A designed minibinder on a SnoaL-like domain: substitutions at a helical interface

The target is a SnoaL-like domain-containing protein from Streptomyces. SnoaL-like domains are compact folds in which helices pack against a curved beta sheet. The binder is a 66-residue minibinder, a small helical protein whose first two helices supply most of the contacts. Everything reported here, structures and outcomes alike, is computed: a model's interface score stands in for binding, and nothing has been measured.

Target sequence: MSDPCVSRSESSYRDVQEAAFRRVCDAMGSHDLDALVSVYTEDVHFVDKTLRWDLHGRDELRDHFGLWFAATSRLGMSALDRVHAAGRAAFLWRTFGTVLSGQRFDVPGTSLFTFTAAGQISHETVQWNLADLPDQAARDMGLRPAAASELFVAPVANGRGTEAARLVERHRARRKGIPEHHQG

Starting binder sequence: SRPRRVLDIARRQLDREADRPGSLPAVRFIGYIVSKLALPYLPATPEEERETRRMIDDAIERAERQ

Modelled complex:
Amino acid sequence: MSDPCVSRSESSYRDVQEAAFRRVCDAMGSHDLDALVSVYTEDVHFVDKTLRWDLHGRDELRDHFGLWFAATSRLGMSALDRVHAAGRAAFLWRTFGTVLSGQRFDVPGTSLFTFTAAGQISHETVQWNLADLPDQAARDMGLRPAAASELFVAPVANGRGTEAARLVERHRARRKGIPEHHQG
Amino acid sequence: SRPRRVLDIARRQLDREADRPGSLPAVRFIGYIVSKLALPYLPATPEEERETRRMIDDAIERAERQ
């Protein structure tokens, strides 16, 4: 039988995973690149399915977030929902803030994490929808909302039935006031 | 400086991405952040603005060929 003291002194994988995500959110809010990358392993694999970004290691991750930090006056991230398992978690989140022009953004997305035994993130797959960017941003990138949806659908078509995709659709429905369906 | 820091980051990212198959969305997104969200609101010199335009245009052209 497990020692009761072990239960009280040991963080569950849920508590560890929540703490890691909170550290990411706090670092985002404080524009602290060192704090941010420290949540990840040195050899982290970070994948953005929406943009087809495939980053390896903290240096590439630092460049990725560093560009966002340079382009925003306010940046934040918070969880909308989560599912925890041993060594893995899915988070539905929103990333929000203000770019240097004063324009606001609020983009929901999902991350699928893999954690080490020590509680650091060794893998993250991110998925979000370009259509959730303001219309002007899509035009500035040369993307139309329909084209952006097609890009998003192509990577997600293999995962359209995935928990991550369903979580994103539930968030969109709640944000727009549209009733959600229980069955996929 | 902030403009130079932005350009250095963007160059590293674009050098990694521009010749990779399927990278056009990433390259366009990097270009968007730099040219529309950051640089117009930072004290960039005319030379830095021209360097940025060349860097982004070249990366997009390369990504389109992939």
């Amino acid at each position: 039988m497990s020692d009761p003291c072990v239960s009280r002194s040991e963080s569950s994988y849920r508590d560890v995973q929540e703490a890691a995500f909170r550290r990411v959110c706090d670092a985002m809010g404080s524009h602290d690149l060192d704090a941010l990358v420290s949540v990840y392993t040195e050899d982290v694999h970070f994948v953005d399915k929406t943009l087809r970004w495939d980053l390896h290691g903290r240096d590439e991750l630092r460049d990725h977030f560093g560009l966002w930090f340079a382009a925003t006056s306010r940046l934040g991230m918070s969880a909308l929902d989560r599912v925890h398992a041993a060594g893995r978690a899915a988070f539905l989140w929103r990333t929000f803030g203000t770019v240097l022009s004063g324009q606001r953004f609020d983009v929901p997305g999902t991350s699928l994490f893999t954690f080490t035994a020590a509680g650091q993130i060794s893998h993250e797959t991110v998925q979000w929808n370009l259509a959730d960017l303001p219309d002007q941003a899509a035009r500035d990138m040369g993307l139309r909302p329909a084209a952006a949806s097609e890009l998003f659908v192509a990577p997600v078509a293999n995962g359209r039935g995935t928990e991550a995709a369903r979580l994103v659709e539930r968030h969109r429905a709640r944000r727009k006031g549209i009733p959600e369906h229980h069955q996929g | 400086s902030r403009p130079r820091r932005v350009l250095d980051i963007a160059r590293r990212q674009l050098d990694r991405e521009a010749d990779r198959p399927g990278s056009l969305p990433a390259v366009r997104f990097i270009g968007y952040i730099v040219s529309k969200l950051a640089l117009p609101y930072l004290p960039a010199t005319p030379e830095e603005e021209r360097e940025t335009r060349r860097m982004i245009d070249d990366a997009i052209e390369r990504a389109e060929r992939q």

The site on the target combines helical residues (Glu60, Asp63, His64, Gly66, Leu67, Trp68, Ala70, Ala71, Ala137, Asp140, Met141) with strand residues (Arg52, Trp53, Asp54, Val99) and nearby loops (Leu51, Leu100, Ser101, Gly142). It is thus a greasy surface, rich in tryptophan and leucine, with an acidic edge at Glu60 and Asp63. In the starting model, binder Arg12 and Arg16 form salt bridges with target Asp63, while binder Phe29 sits among target Leu51, Trp53, Trp68, Trp128 and Met141. Each round below is compared with the parent sequence, meaning the best design so far.

The first round makes one substitution, Leu42Met, in the loop after the binder's second helix. Leu42 rests against target Leu100. The predicted change in binding is an increase, and Leu42Met enters the parent sequence. Met42 now touches target Ala70 instead of Leu100. A plausible reason is that methionine's longer, flexible nonpolar chain suits this greasy patch.

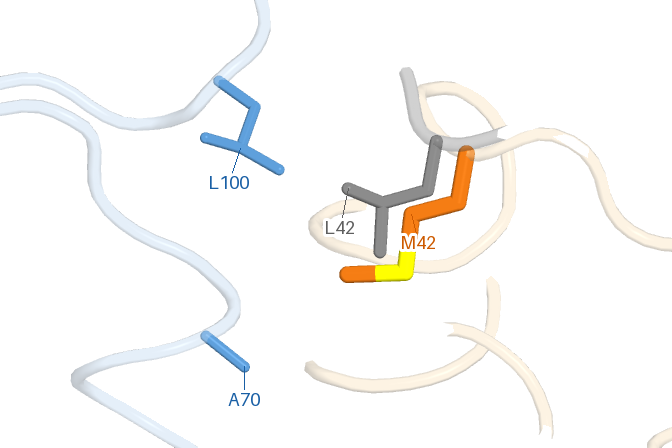
Leu42Met near target Ala70 and Leu100, with the old side chain gray, the new one orange and the target's residues blue. In every panel, a dashed line is a polar contact in that particular model; the description keeps to bonds found in a majority of the models.

The next round combines Ile9Val + Gln13Val + Tyr41Gln. On the binder's first helix, Ile9 contacts target Asp63 and Leu67, and Gln13 contacts Asp63; in the loop, Tyr41 lies against target Leu100 and Ser101. The triple variant is predicted to grip the target far less firmly than the parent sequence, which stands. The model cannot place it reliably, so no new contacts can be read. Exchanging aromatic Tyr41 for a polar glutamine may contribute, but the three changes are not separated.

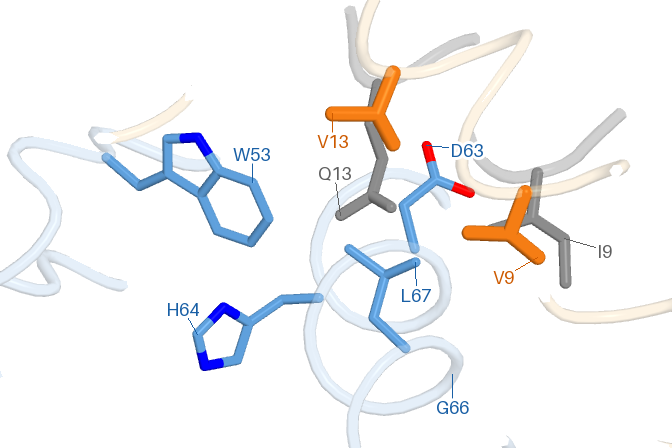
Ile9Val and Gln13Val, with target Trp53, Asp63, His64, Gly66 and Leu67.

The next round returns to the first helix with Ile9Met + Gln13Ala + Glu64Arg. Ile9 and Gln13 have the contacts just described; Glu64, on the third helix, has no steady contact with the target. The sequence containing all three is predicted to bind the target more tightly, and becomes the parent sequence. Met9 contacts target Gly66 and Leu67, Ala13 lies only lightly against His64 and Leu67, and Arg64 still stands clear. Nearby, binder Ala10 gains Leu67 and Glu17 a hydrogen bond to His64, though Pro25, Ala26 and Ile30 each lose a contact. Nonpolar side chains at 9 and 13 may suit the surface around Leu67, but credit cannot be divided among the three.

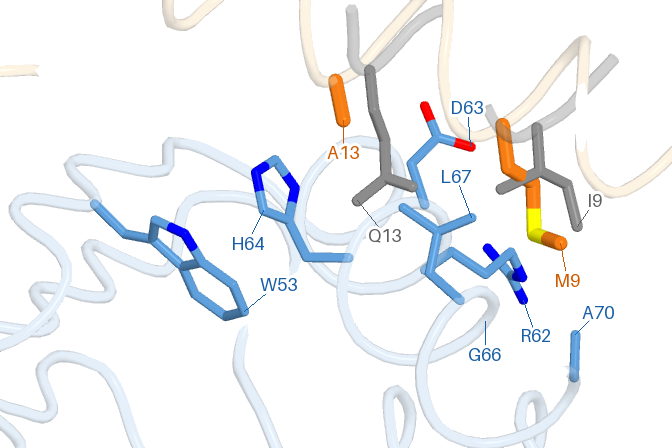
Ile9Met and Gln13Ala, with target Trp53, Arg62, Asp63, His64, Gly66, Leu67 and Ala70.

Next comes Met9Leu + Tyr32Phe. Met9 contacts target Gly66 and Leu67; Tyr32, on the second helix, makes only slight contact with target Ala137. Of the two sequences, the better predicted binder is the parent, by a wide margin. Yet Leu9 touches Asp63, Gly66 and Leu67, and Phe32 reaches Ala137, Asp140 and Met141. Only Met42's contact with Ala70 disappears. The contacts do not account for so large a drop.

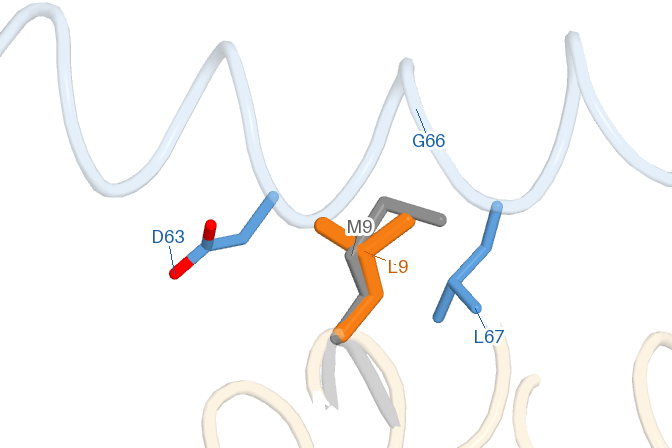
Met9Leu beside target Asp63, Gly66 and Leu67, with the old binder laid onto the new pose.

Tyr32Phe appears again in the following round, now as Ala26Ser + Tyr32Phe. Ala26, near the start of the second helix, has a backbone-to-backbone hydrogen bond with target Leu51, and Tyr32 still only grazes Ala137. Per the model, the pair probably impairs recognition of the target severely, and neither change is kept. Ser26 hydrogen-bonds to Trp53 instead, and Phe32 meets Asp140, Met141 and Gly142. Meanwhile Ala10 loses Leu67, Glu17 loses His64 and Ile33 loses Trp68. Those scattered losses may outweigh the local gains, though which substitution causes them is unresolved.

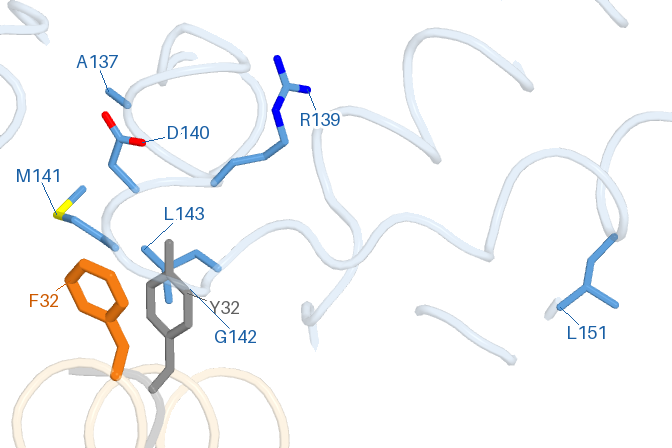
Tyr32Phe, with target Ala137, Arg139, Asp140, Met141, Gly142, Leu143 and Leu151.

Two conservative changes follow, Glu17Asp + Ile33Val. Glu17 hydrogen-bonds to target His64, and Ile33, on the second helix, touches target Leu67 and Trp68. The bottom line is improved predicted binding, and both substitutions enter the parent sequence. Asp17 keeps its hydrogen bond and Val33 keeps both neighbors, while binder Ile30 gains Leu67 and Leu37 gains Trp68. Slightly smaller side chains of the same character may let the surrounding residues settle closer; the two effects are not separated.

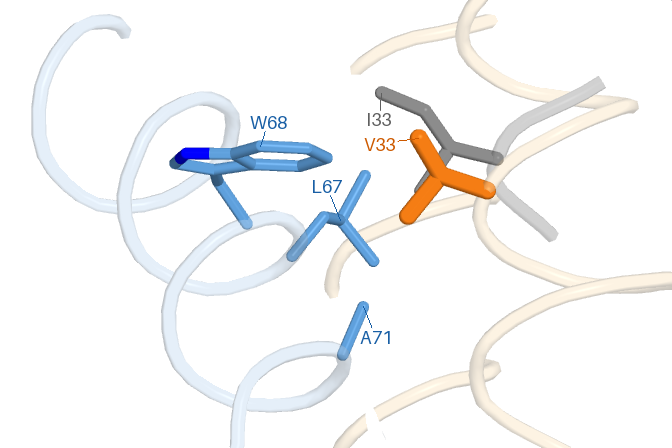
Ile33Val, with target Leu67, Trp68 and Ala71.

The next substitution, Gly22Ile, lies in the loop between the first two helices, where Gly22 only brushes target Arg52. The predicted change in binding is essentially none, and the parent sequence is retained. Ile22 does find Trp53, but the binder shifts. Val6, Arg20 and Ser23 gain contacts, while Ala10, Ala13 and Asp17 lose theirs with Leu67 and His64. The added nonpolar contact is probably offset by these losses.

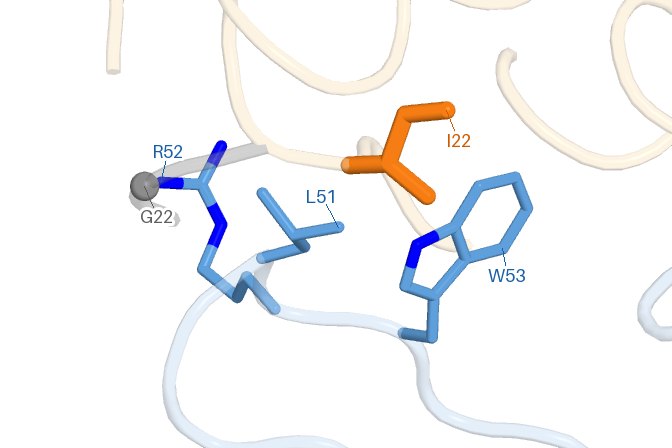
Gly22Ile near target Leu51, Arg52 and Trp53, with the old binder laid onto the new pose.

Another triple follows: Arg2Gln + Phe29Leu + Lys36Arg. Arg2 makes light contact with target Ala70 and Leu100, Lys36 with Asp140. Phe29 is far more embedded, against Leu51, Trp53, Trp68 and Met141. This combination yields a binder predicted to grip the target much less firmly than the parent sequence, which remains in place. The model gives no dependable placement. Loss of the aromatic ring between two tryptophans is a reasonable suspect, but not an isolated one.

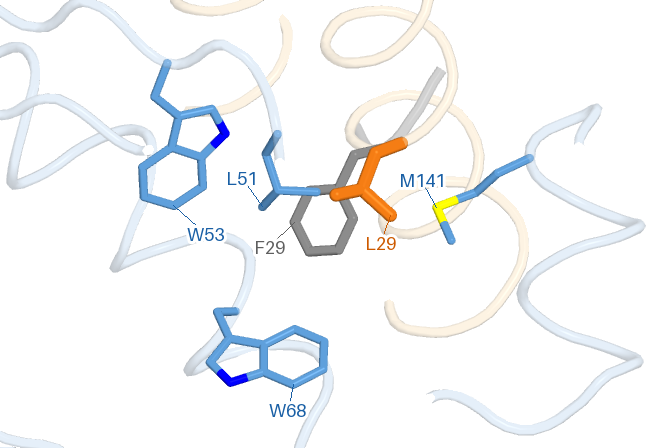
Phe29Leu, with target Leu51, Trp53, Trp68 and Met141, the variant laid onto the earlier design's pose.

Arg28Tyr is tested alone. Arg28, on the second helix, lies against target Met141. The sequence containing Arg28Tyr is predicted to bind the target far more loosely, so Arg28 stays. Tyr28 has no lasting contact, and the binder shifts: Ala10 loses Leu67, Ala26 its backbone hydrogen bond with Leu51, and Phe29 its contact with Trp53. Tyrosine probably cannot replace arginine's long, charged chain here.

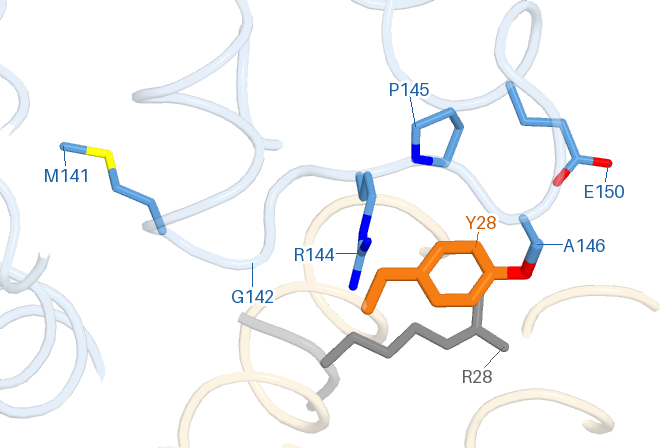
Arg28Tyr, with target Met141, Gly142, Arg144, Pro145, Ala146 and Glu150.

The same substitution recurs in Met9Ile + Arg28Tyr + Leu37Lys. Met9 touches target Asp63, Gly66 and Leu67; Arg28 touches Met141; Leu37, on the second helix, touches Trp68, Ala71 and Val99. Of this variant and the parent sequence, the better predicted binder is clearly the parent. The variant's position is too uncertain to read contacts from. Arg28Tyr is already unfavorable alone, and a charged lysine among nonpolar neighbors probably adds to the cost.

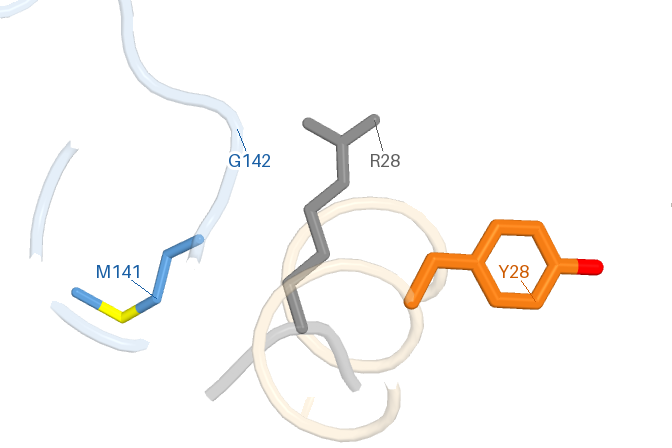
Arg28Tyr near target Met141 and Gly142, with the variant laid onto the earlier design's pose.

Small residues are the subject of Ala10Gly + Ala26Arg + Val34Ala. Ala10 touches target Leu67, Ala26 has its backbone hydrogen bond with Leu51, and Val34 has only marginal contact with Leu67. Per the model, the three together probably impair recognition of the target greatly, and the parent sequence is unchanged. Again no trustworthy pose emerges. Arginine is much bulkier than alanine and may not fit at 26, though the other two changes could also matter.

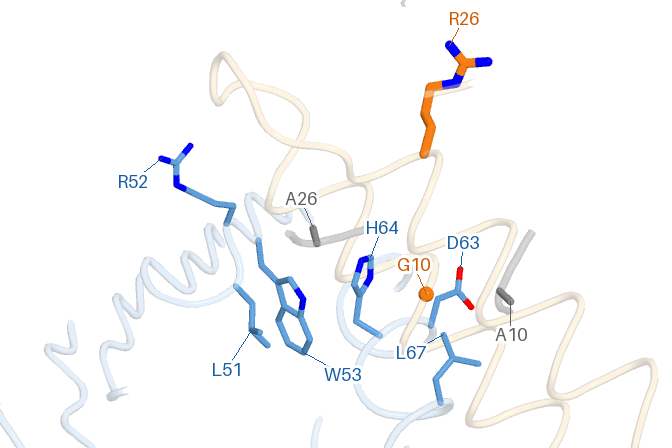
Ala26Arg and Ala10Gly, with target Leu51, Arg52, Trp53, Asp63, His64 and Leu67, the variant laid onto the earlier design's pose.

Arg2His is a lone change near the start of the first helix, where Arg2 just reaches target Ala70 and Leu100. The bottom line is much poorer predicted binding, and Arg2 is kept. His2 makes no steady contact. Arg28 gains Gly142 and Phe29 gains Leu67 and Ala71, but Phe29 loses Leu51, Ala10 loses Leu67 and Ala26 loses its backbone hydrogen bond. Histidine's shorter reach may matter, yet such light original contacts do not fully explain the size of the drop.

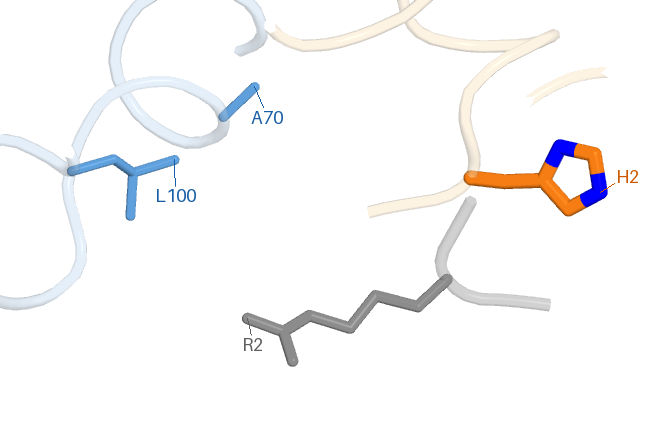
Arg2His, with target Ala70 and Leu100.

The next pair is Arg12Lys + Val33Thr. Arg12, on the first helix, both touches and forms a salt bridge with target Asp63; Val33 rests against Leu67 and Trp68. The predicted change in binding is a large decrease, and neither substitution is carried forward. The pose is unreliable. Lysine retains the positive charge, so threonine's polarity beside nonpolar neighbors is a possible cause, but the pair leaves this open.

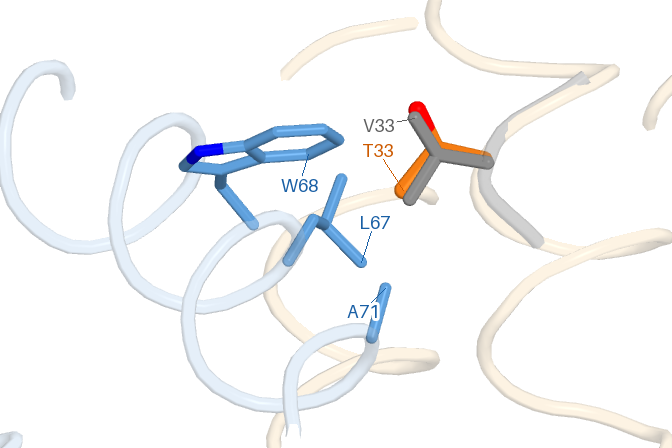
Val33Thr, with target Leu67, Trp68 and Ala71, the variant laid onto the earlier design's pose.

Phe29Leu returns in the company of Leu37Met. Phe29 contacts target Leu51, Trp53, Trp68 and Met141, and Leu37 contacts Trp68, Ala71 and Val99. The pair yields a binder predicted to grip the target far less firmly than the parent sequence, which holds its place. No new contacts can be assigned with confidence. Loss of Phe29's aromatic ring is again a likely contributor, but Leu37Met may share the effect.

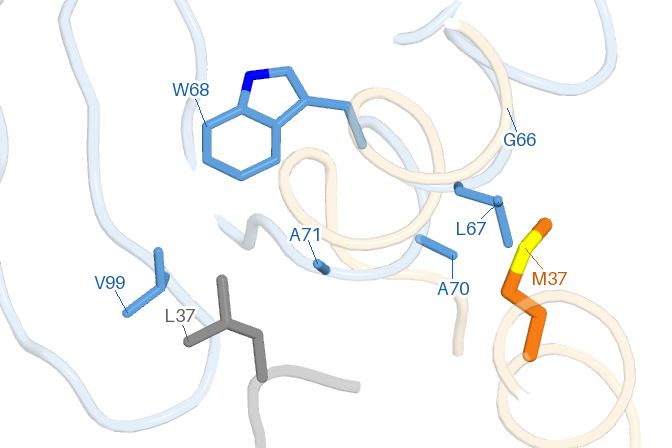
Leu37Met, with target Gly66, Leu67, Trp68, Ala70, Ala71 and Val99, the variant laid onto the earlier design's pose.

Finally, Arg12Leu stands alone, replacing the residue that bridges to target Asp63. The sequence containing it is predicted to bind the target far more loosely, and Arg12 remains. Leu12 has only faint contact with Asp63, and the binder adopts a different pose. The likely reason is charge: leucine cannot form a salt bridge with the acid.

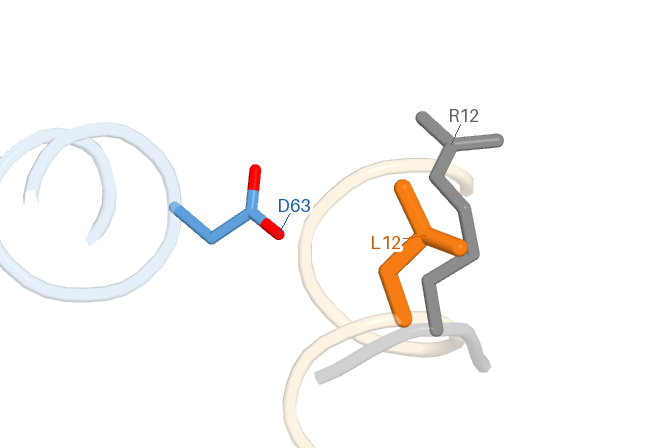
Arg12Leu beside target Asp63, with the old binder laid onto the new pose.

The best design overall is therefore the parent sequence left by Glu17Asp + Ile33Val. It carries Leu42Met, Ile9Met, Gln13Ala, Glu64Arg, Glu17Asp and Ile33Val, and is predicted to bind far better than the starting design.

Final binder sequence: SRPRRVLDMARRALDRDADRPGSLPAVRFIGYVVSKLALPYMPATPEEERETRRMIDDAIERARRQ

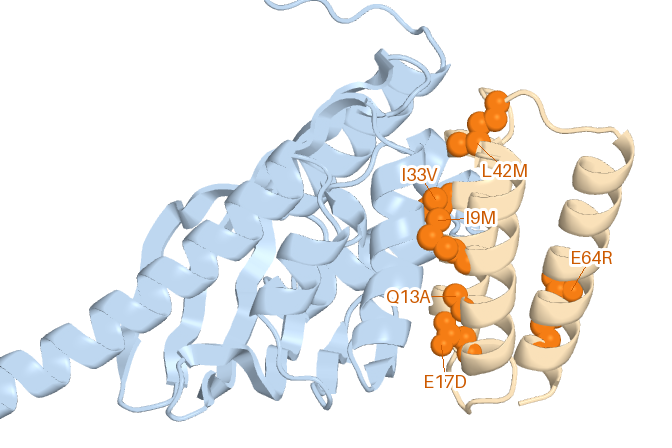
The whole final complex, with the target pale blue, the binder pale orange and the side chains that differ from the start shown as orange spheres.

What the predictions favor is a binder that matches a greasy surface and answers its acidic edge. Arg12 is the clearest charged position: it pairs with target Asp63, and leucine alone there is strongly disfavored. Lysine is untested by itself. Arg28, beside Met141, should not become tyrosine, and Arg2 should not become histidine, even though its contacts are slight.

The nonpolar core of the interface lies on the second helix. Phe29 meets Leu51, Trp53, Trp68 and Met141, and both variants with leucine there fare badly, though always alongside other changes. Positions 33 and 37 face Trp68 and appear to want nonpolar side chains: valine is accepted at 33, while threonine at 33 and lysine or methionine at 37 occur only in losing combinations. Ala26 is best left small, with its backbone bonded to Leu51, and Tyr32 is best left alone, since both combinations with phenylalanine do poorly.

Around Leu67, the predictions favor methionine at 9 and alanine at 13, with aspartate at 17 for His64, though each arrived in company. Methionine at 42 is the one gain seen in isolation. At 22, filling the loop with isoleucine brings no benefit. The broader caution is that a new local contact is not enough: several variants gain one while losing others elsewhere, and are still predicted to bind worse.